The target is a DUF192 domain-containing protein from Pseudomonas.

Target sequence: MALRFWYQACAALSLVTCQYVFALEPPPSERCALKFNNGASLTVPVARTSKEMRQGLMGRTDPTPGMLFVWSKPGIRGVWMKNTKAPLSAAWIDGRGEIQAVLDLNPLSTEKRSSFLPAIAILELPRGTFESIGVGTGSRVQGACLPRR

Starting minibinder sequence: LDELEQFVRDMVRTYRRRGNLSPAEKQKFLRALRRFLDRFVDYAGLSPAERRRVARIYRAARAAVLA

The predicted pose of the binder on its target:
Amino acid sequence: MALRFWYQACAALSLVTCQYVFALEPPPSERCALKFNNGASLTVPVARTSKEMRQGLMGRTDPTPGMLFVWSKPGIRGVWMKNTKAPLSAAWIDGRGEIQAVLDLNPLSTEKRSSFLPAIAILELPRGTFESIGVGTGSRVQGACLPRR
Amino acid sequence: LDELEQFVRDMVRTYRRRGNLSPAEKQKFLRALRRFLDRFVDYAGLSPAERRRVARIYRAARAAVLA
Repeated sequence: MALRFWYQACAALSLVTCQYVFALEPPPSERCALKFNNGASLTVPVARTSKEMRQGLMGRTDPTPGMLFVWSKPGIRGVWMKNTKAPLSAAWIDGRGEIQAVLDLNPLSTEKRSSFLPAIAILELPRGTFESIGVGTGSRVQGACLPRR
Repeated sequence: LDELEQFVRDMVRTYRRRGNLSPAEKQKFLRALRRFLDRFVDYAGLSPAERRRVARIYRAARAAVLA
């Protein structure tokens, strides 16, 4: 009868194994609550690894709630819309938490759009979302996921 | 600088899509755009001639926002 309990544990391990196979191509599990200087707030998944960043919002028809790309150090950072069908806007965020620029991105474009100043993060939201929450170029953002440098 | 000019044009296009822009909102955007360009001038160590071109980029953007 101990073997039956191990089979149920193995069924749980099978779920873990399915999660492991799924983890080779998982959506990001980390979430970050962002707070903007106008009082708006937003919770988004966080991409940190190169694999997560390359995947981004690819293949999604509904990009809600968006995605935050975070690096450990400031640098010139780019985004592209390769294999990304959903209409998005991107905001480049500097090390002080200021949004440097917001651009609409062309769906499926292979053109890489890079910052002209060092950025610590890029926030991609469904097109129109920045407008609906009153956030744009010059806004400030805070969140525990953003490096303090 | 051709890439910077296109980037600024795209910033203005994105901003203007919002509609119903008050004079105060336009000035807030233009101040933020000016800050962005001033920081880029310093970051990139631009020559006097290049700074003059950035100034022209700003003036064109300002005209488009206020039009």

Every structure and outcome here is a computed prediction, not a laboratory measurement.

The first variant is F7L, in the binder's first helix, where Phe7 rests against the target's Trp92, Ala101, Leu103 and Phe116. The substitution is predicted to make the binder bind far worse than the starting design, which remains the working design. The variant cannot be placed on the target reliably. Leucine is probably too small to span this hydrophobic patch as the ring does.

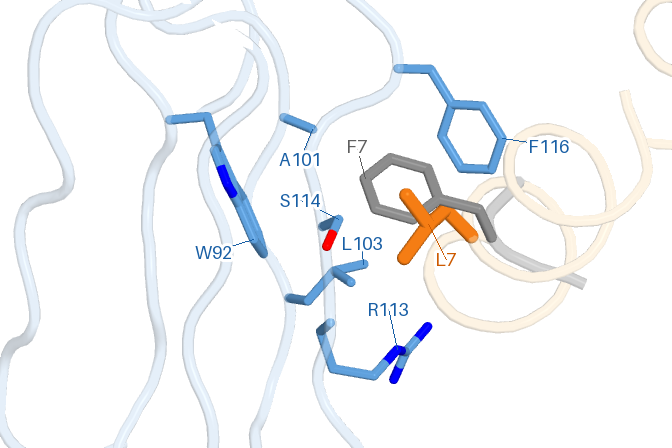
F7L laid onto the starting design's pose, with the old side chain in gray, the new one in orange, and target residues including Trp92, Ala101, Leu103 and Phe116 in blue. Throughout, dashed lines are the polar contacts of just the one model drawn; the text follows the consensus of the predictions, so the two can differ.

T14I replaces a first-helix threonine that lies along the target's strand residues Val102, Leu103 and Asp104 and hydrogen bonds to the Asp104 backbone. The predicted verdict is detrimental. Isoleucine reaches the same residues but loses the hydrogen bond, and the binder's Arg17 leaves target Arg127. The backbone here likely needs a polar partner, which extra hydrocarbon cannot supply.

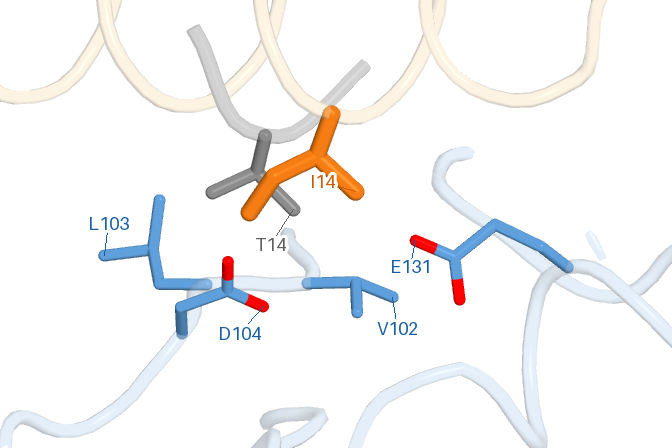
T14I beside target Val102, Leu103 and Asp104.

A32V enlarges a second-helix alanine that sits against target Thr137. It makes predicted binding much weaker, and no dependable bound arrangement emerges. A plausible reading is that the helix passes too close to the target to admit a branched side chain.

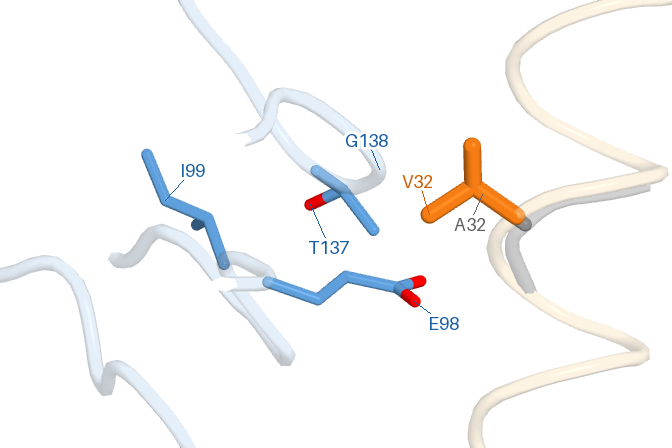
A32V laid onto the starting design's pose, near target Glu98, Ile99, Thr137 and Gly138.

R18K changes a first-helix arginine that touches target Glu131. The binder is expected to bind about as well as before, and the working design keeps arginine. Lysine makes the same contact, so either long, positive side chain seems to serve.

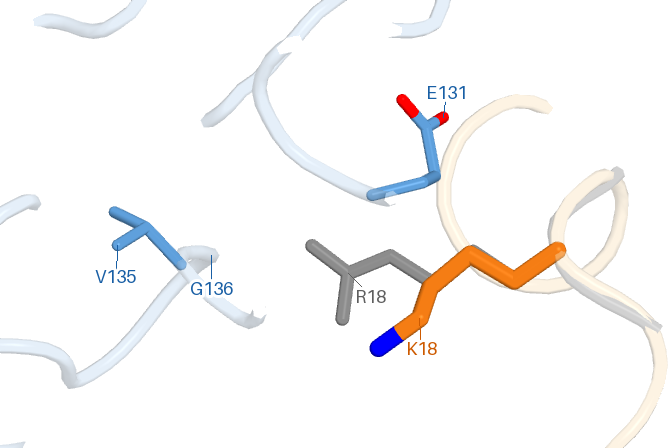
R18K with target Glu131, Val135 and Gly136.

R39E reverses a charge in the second helix. Arg39 forms salt bridges with the target's Asp94 and Glu98 and leans on Leu117, though it also lies near the positive Arg96. The substitution is modelled as detrimental. Glutamate keeps the Leu117 contact and pairs with Arg96, but it gives up both original bridges and puts a like charge beside Asp94. On balance, this mixed patch appears to prefer a positive partner.

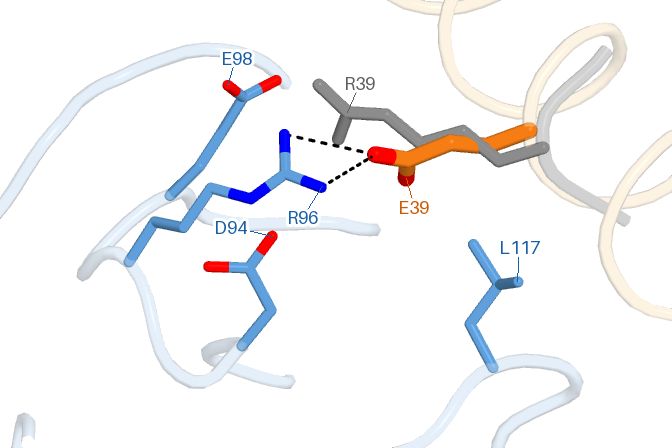
R39E among target Asp94, Arg96, Glu98 and Leu117.

L4D alters a leucine near the start of the first helix that lies against Phe116, a target loop residue. Computed binding becomes far weaker, and the variant's position on the target is uncertain. Aspartate is short and charged, so it probably cannot cover the aromatic ring and is costly to shield from water.

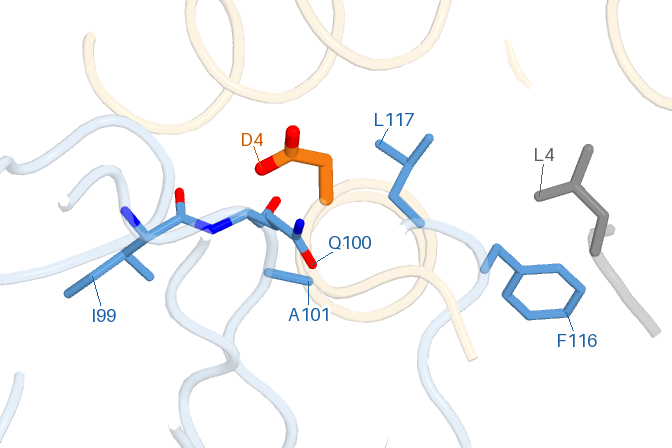
L4D near target Gln100, Ala101, Phe116 and Leu117.

F7V puts valine in place of the ring that meets the target's Trp92, Ala101, Leu103 and Phe116. The binder is predicted to bind far worse, with no trustworthy placement. Valine is smaller even than leucine and presumably leaves much of the patch uncovered.

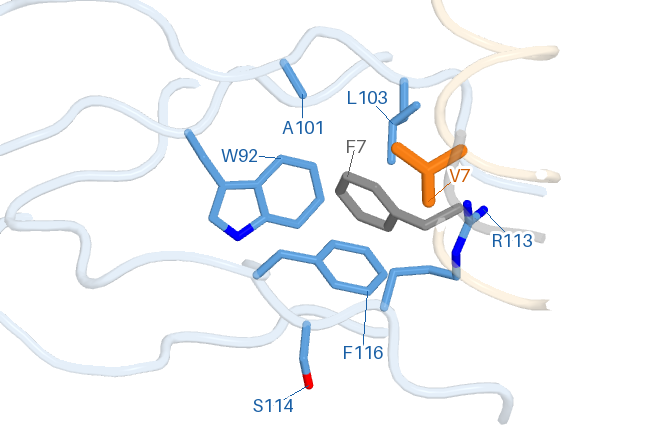
F7V with target Trp92, Ala101, Leu103 and Phe116.

E3P replaces a glutamate in the binder's first helical turn that touches target Phe116. The predicted verdict is beneficial, and this variant becomes the working design. Proline touches the same residue, so the contacts alone do not explain the gain. It may offer the ring a compact, uncharged surface while steadying the start of the helix, where proline is generally well tolerated.

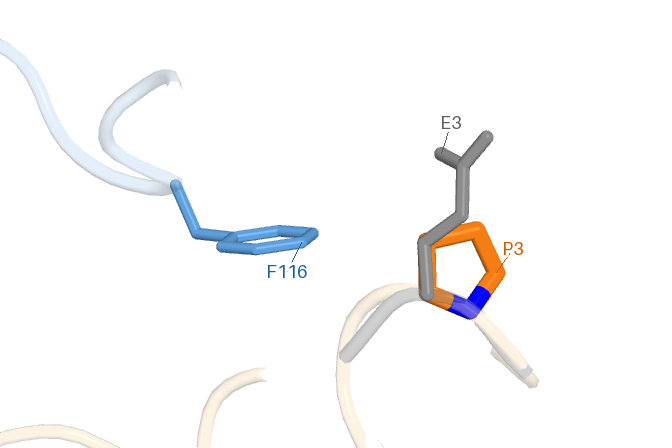
E3P next to target Phe116.

R13A trims a first-helix arginine that has no consistent contact with the target. Predicted binding is essentially unchanged, and the substitution is not carried forward. Alanine also stays clear of the target, suggesting that this side chain contributes little to the interface.

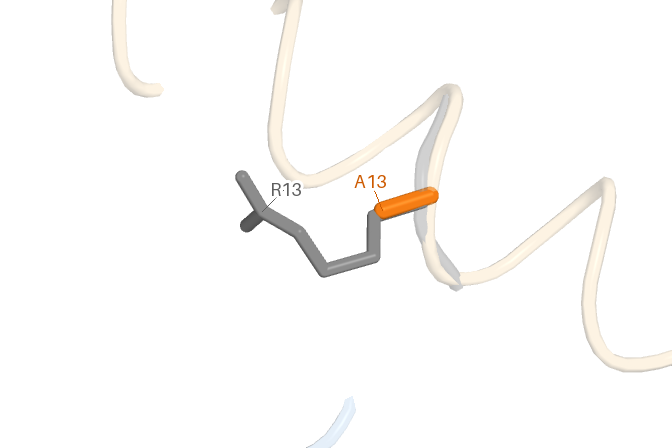
R13A, with no target residue near enough to show.

D10N removes the charge from a first-helix aspartate that forms a salt bridge with target Arg113. It is expected to make the binder bind worse. Asparagine touches target Leu103, but the bridge is gone. Because the two side chains are almost the same size, the charge is the likely difference.

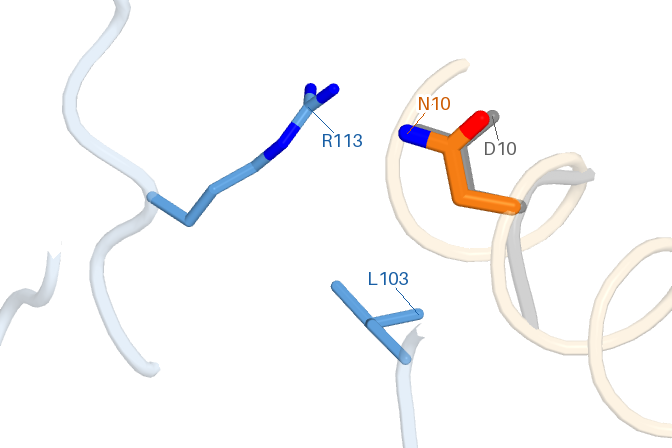
D10N with target Leu103 and Arg113.

F40Y adds a hydroxyl to a second-helix ring that rests on target Phe116. The substitution is computed to be beneficial and joins E3P in the working design. Tyrosine keeps the contact and shows no new hydrogen bond to the target, so the cause is unclear. Its polar tip may suit a partly exposed position.

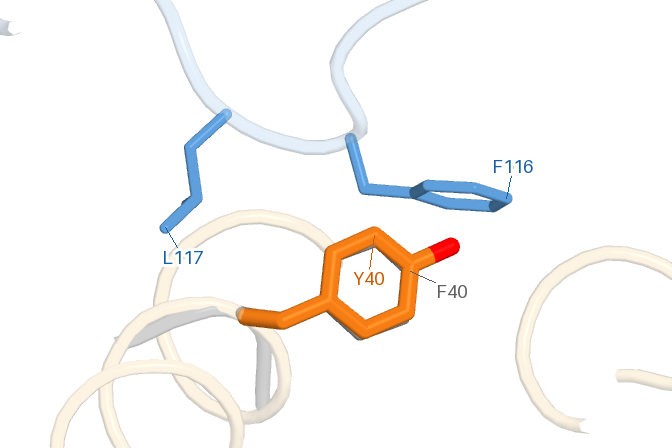
F40Y beside target Phe116 and Leu117.

P23A replaces a proline at the start of the binder's second helix that makes no lasting contact with the target. It makes no appreciable difference to predicted binding, so proline stays. Alanine is equally removed from the interface and presumably leaves the helix much as it was.

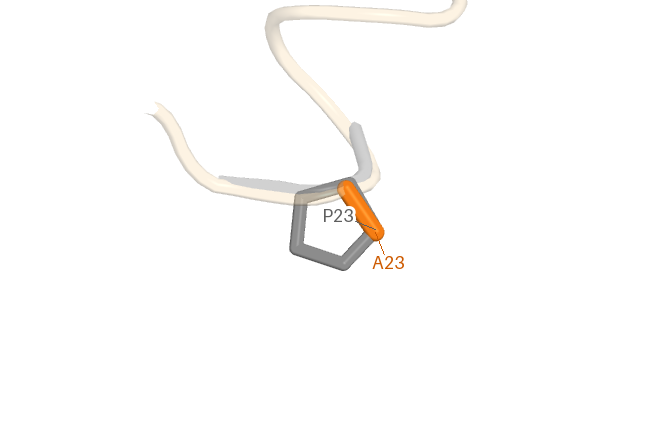
P23A, with no target residue within drawing range.

P3Y exchanges the binder's Pro3, which touches target Phe116, for a large aromatic residue. The binder is predicted to bind worse than the working design. Tyrosine still touches Phe116, as glutamate and proline do. This supports the inference that proline helps through its compact shape or its effect on the backbone.

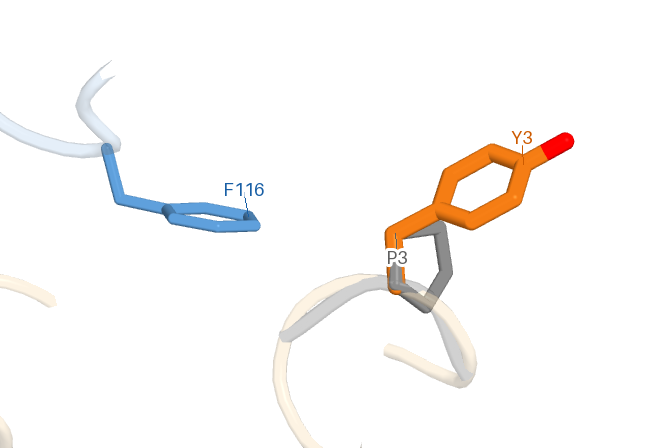
P3Y next to target Phe116.

Y40W enlarges the binder's Tyr40, which lies against target Phe116. The modelled verdict is detrimental. Tryptophan keeps that contact, reaches target Leu117 and hydrogen bonds to the Phe116 backbone. Elsewhere, however, the binder's Phe7 loses target Trp92, and its Tyr43 loses target Ile76. The double ring probably shifts how both helices sit, costing more than it gains locally.

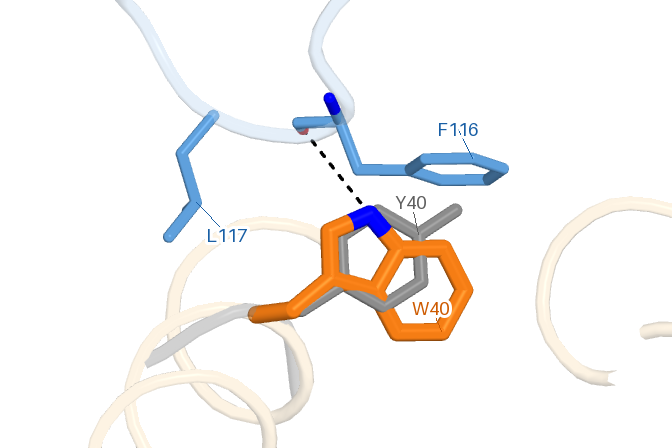
Y40W beside target Phe116 and Leu117.

L4Y places an aromatic ring where the binder's Leu4 meets target Phe116. It makes predicted binding weaker. Tyrosine maintains the contact, but the binder's neighboring Pro3 loses its own contact with Phe116. Together with L4D, this suggests that the position needs a nonpolar side chain small enough to share the target's ring with its neighbors.

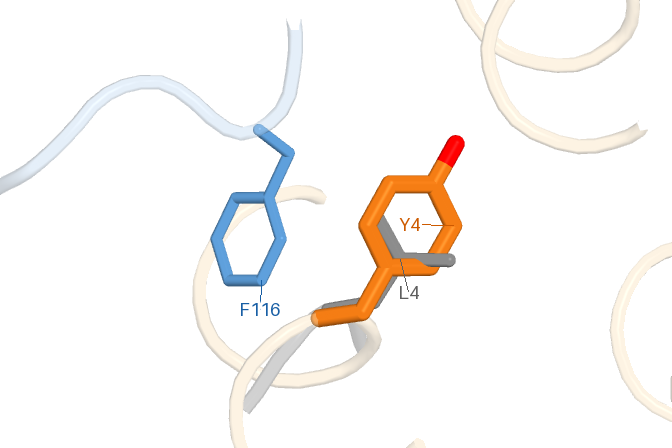
L4Y against target Phe116.

D42E lengthens a second-helix aspartate that does not regularly touch the target. The binder is expected to bind no differently, and the working design keeps aspartate. Glutamate preserves the charge and finds no target partner either, which likely accounts for the tolerance.

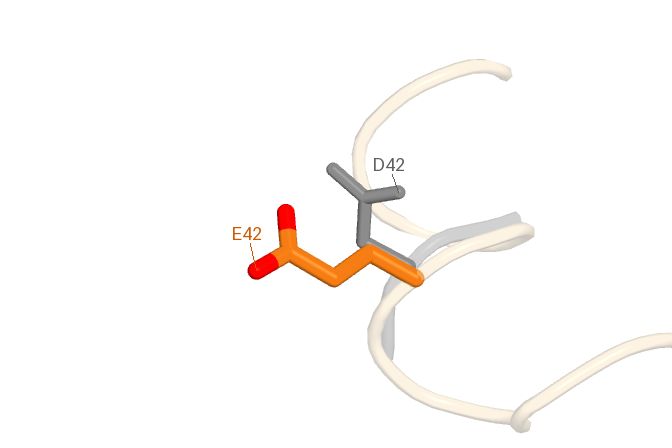
D42E, with no target residue close by to draw.

F7L is now made in the working design carrying E3P+F40Y, where Phe7 still contacts the target's Trp92, Ala101, Leu103 and Phe116. The predicted verdict is detrimental, though less severely than in the starting design. This time the variant can be placed: leucine keeps Leu103 and Phe116 but misses Trp92 and Ala101, and the binder's Tyr43 loses target Ile76. The carried substitutions may cushion the loss, but leucine evidently covers only part of the patch.

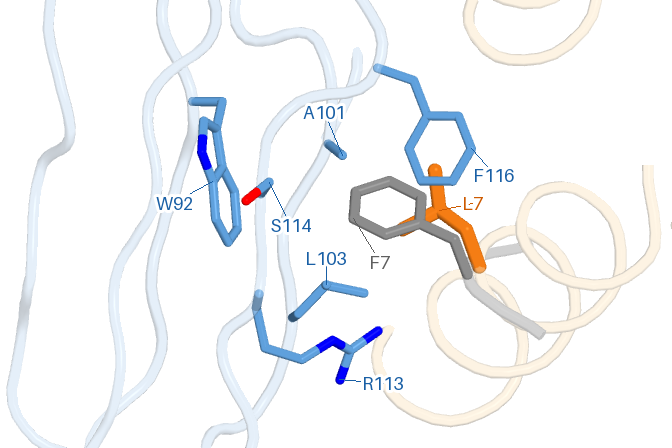
F7L in the working design, with target Trp92, Ala101, Leu103 and Phe116.

M11P puts proline in the middle of the first helix, where Met11 lies over the target's Ala101 and Leu103. Computed binding becomes much weaker. Proline retains only Ala101, and the binder's Thr14 loses Leu103 and Asp104, including the backbone hydrogen bond. New contacts from binder Asp10 to target Leu103 and from binder Thr14 to target Glu131 do not compensate. Unlike at position 3, proline here breaks the helix's own hydrogen bonding, probably distorting it as well as removing methionine's reach.

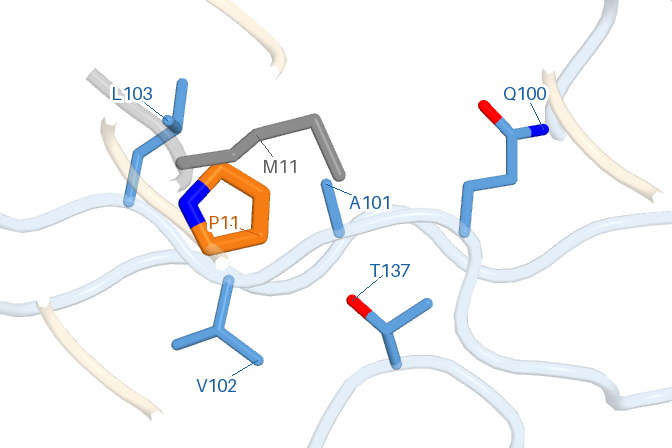
M11P near target Gln100, Ala101, Val102 and Leu103.

F7I substitutes isoleucine for the binder's Phe7, the ring contacting target Trp92, Ala101, Leu103 and Phe116. It is predicted to make the binder bind worse, so phenylalanine stays. Like leucine, isoleucine touches only Leu103 and Phe116. Every aliphatic replacement tried falls short, suggesting that the site needs the breadth of a ring as well as hydrophobicity.

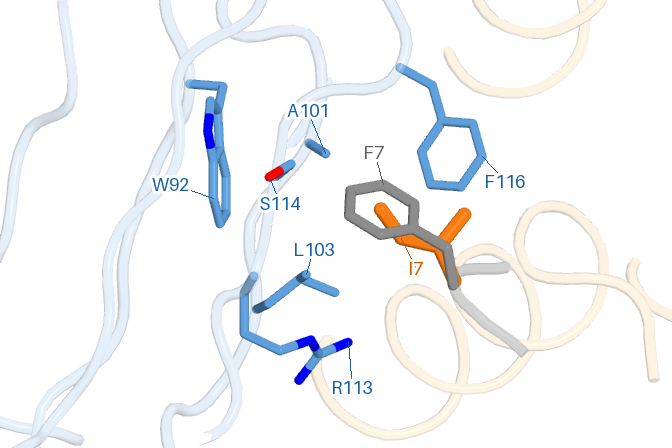
F7I with target Trp92, Ala101, Leu103 and Phe116.

The best design overall carries E3P+F40Y. It is predicted to bind far better than the starting design, and its interface is modelled with confidence.

Final sequence: LDPLEQFVRDMVRTYRRRGNLSPAEKQKFLRALRRFLDRYVDYAGLSPAERRRVARIYRAARAAVLA

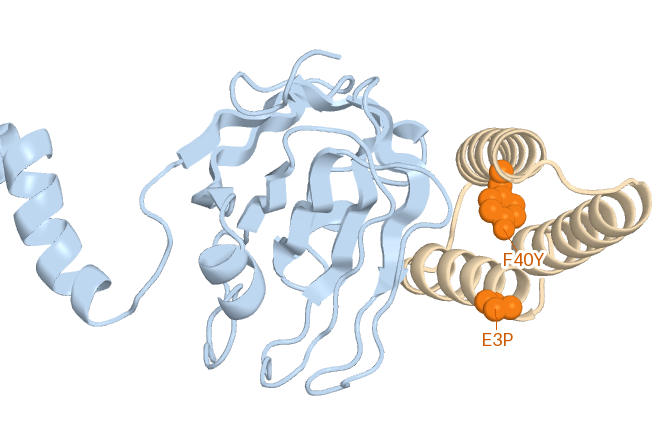
The final complex, with the target in pale blue, the binder in pale orange, and the substituted Pro3 and Tyr40 side chains as orange spheres.

The predictions favor a binder that covers the target's hydrophobic patch with closely sized side chains. Phe7 spans the target's Trp92, Ala101, Leu103 and Phe116, while Met11 lies alongside on Ala101 and Leu103. Around target Phe116, the preferred binder residues are proline at 3, leucine at 4 and tyrosine at 40. Position 32 appears to need a small residue against target Thr137.

The predictions also favor specific polar partners: a threonine hydroxyl at binder position 14 for the target's Asp104 backbone, a negative charge at 10 for target Arg113, and a positive charge at 39 for target Asp94 and Glu98. The binder's Arg17 and Arg35 add salt bridges, and its Phe29, Phe36 and Tyr43 add packing, but no variant tests them. Position 18 accepts arginine or lysine, and positions 13, 23 and 42 tolerate the substitutions tried.

On this computed evidence, avoid smaller aliphatic residues at 7, a negative charge at 4 or 39, and the loss of the charge at 10 or the hydroxyl at 14. Also avoid proline in the middle of the first helix and excess bulk at 3, 4, 32 or 40, where a larger side chain can displace its neighbors even as it makes contacts of its own.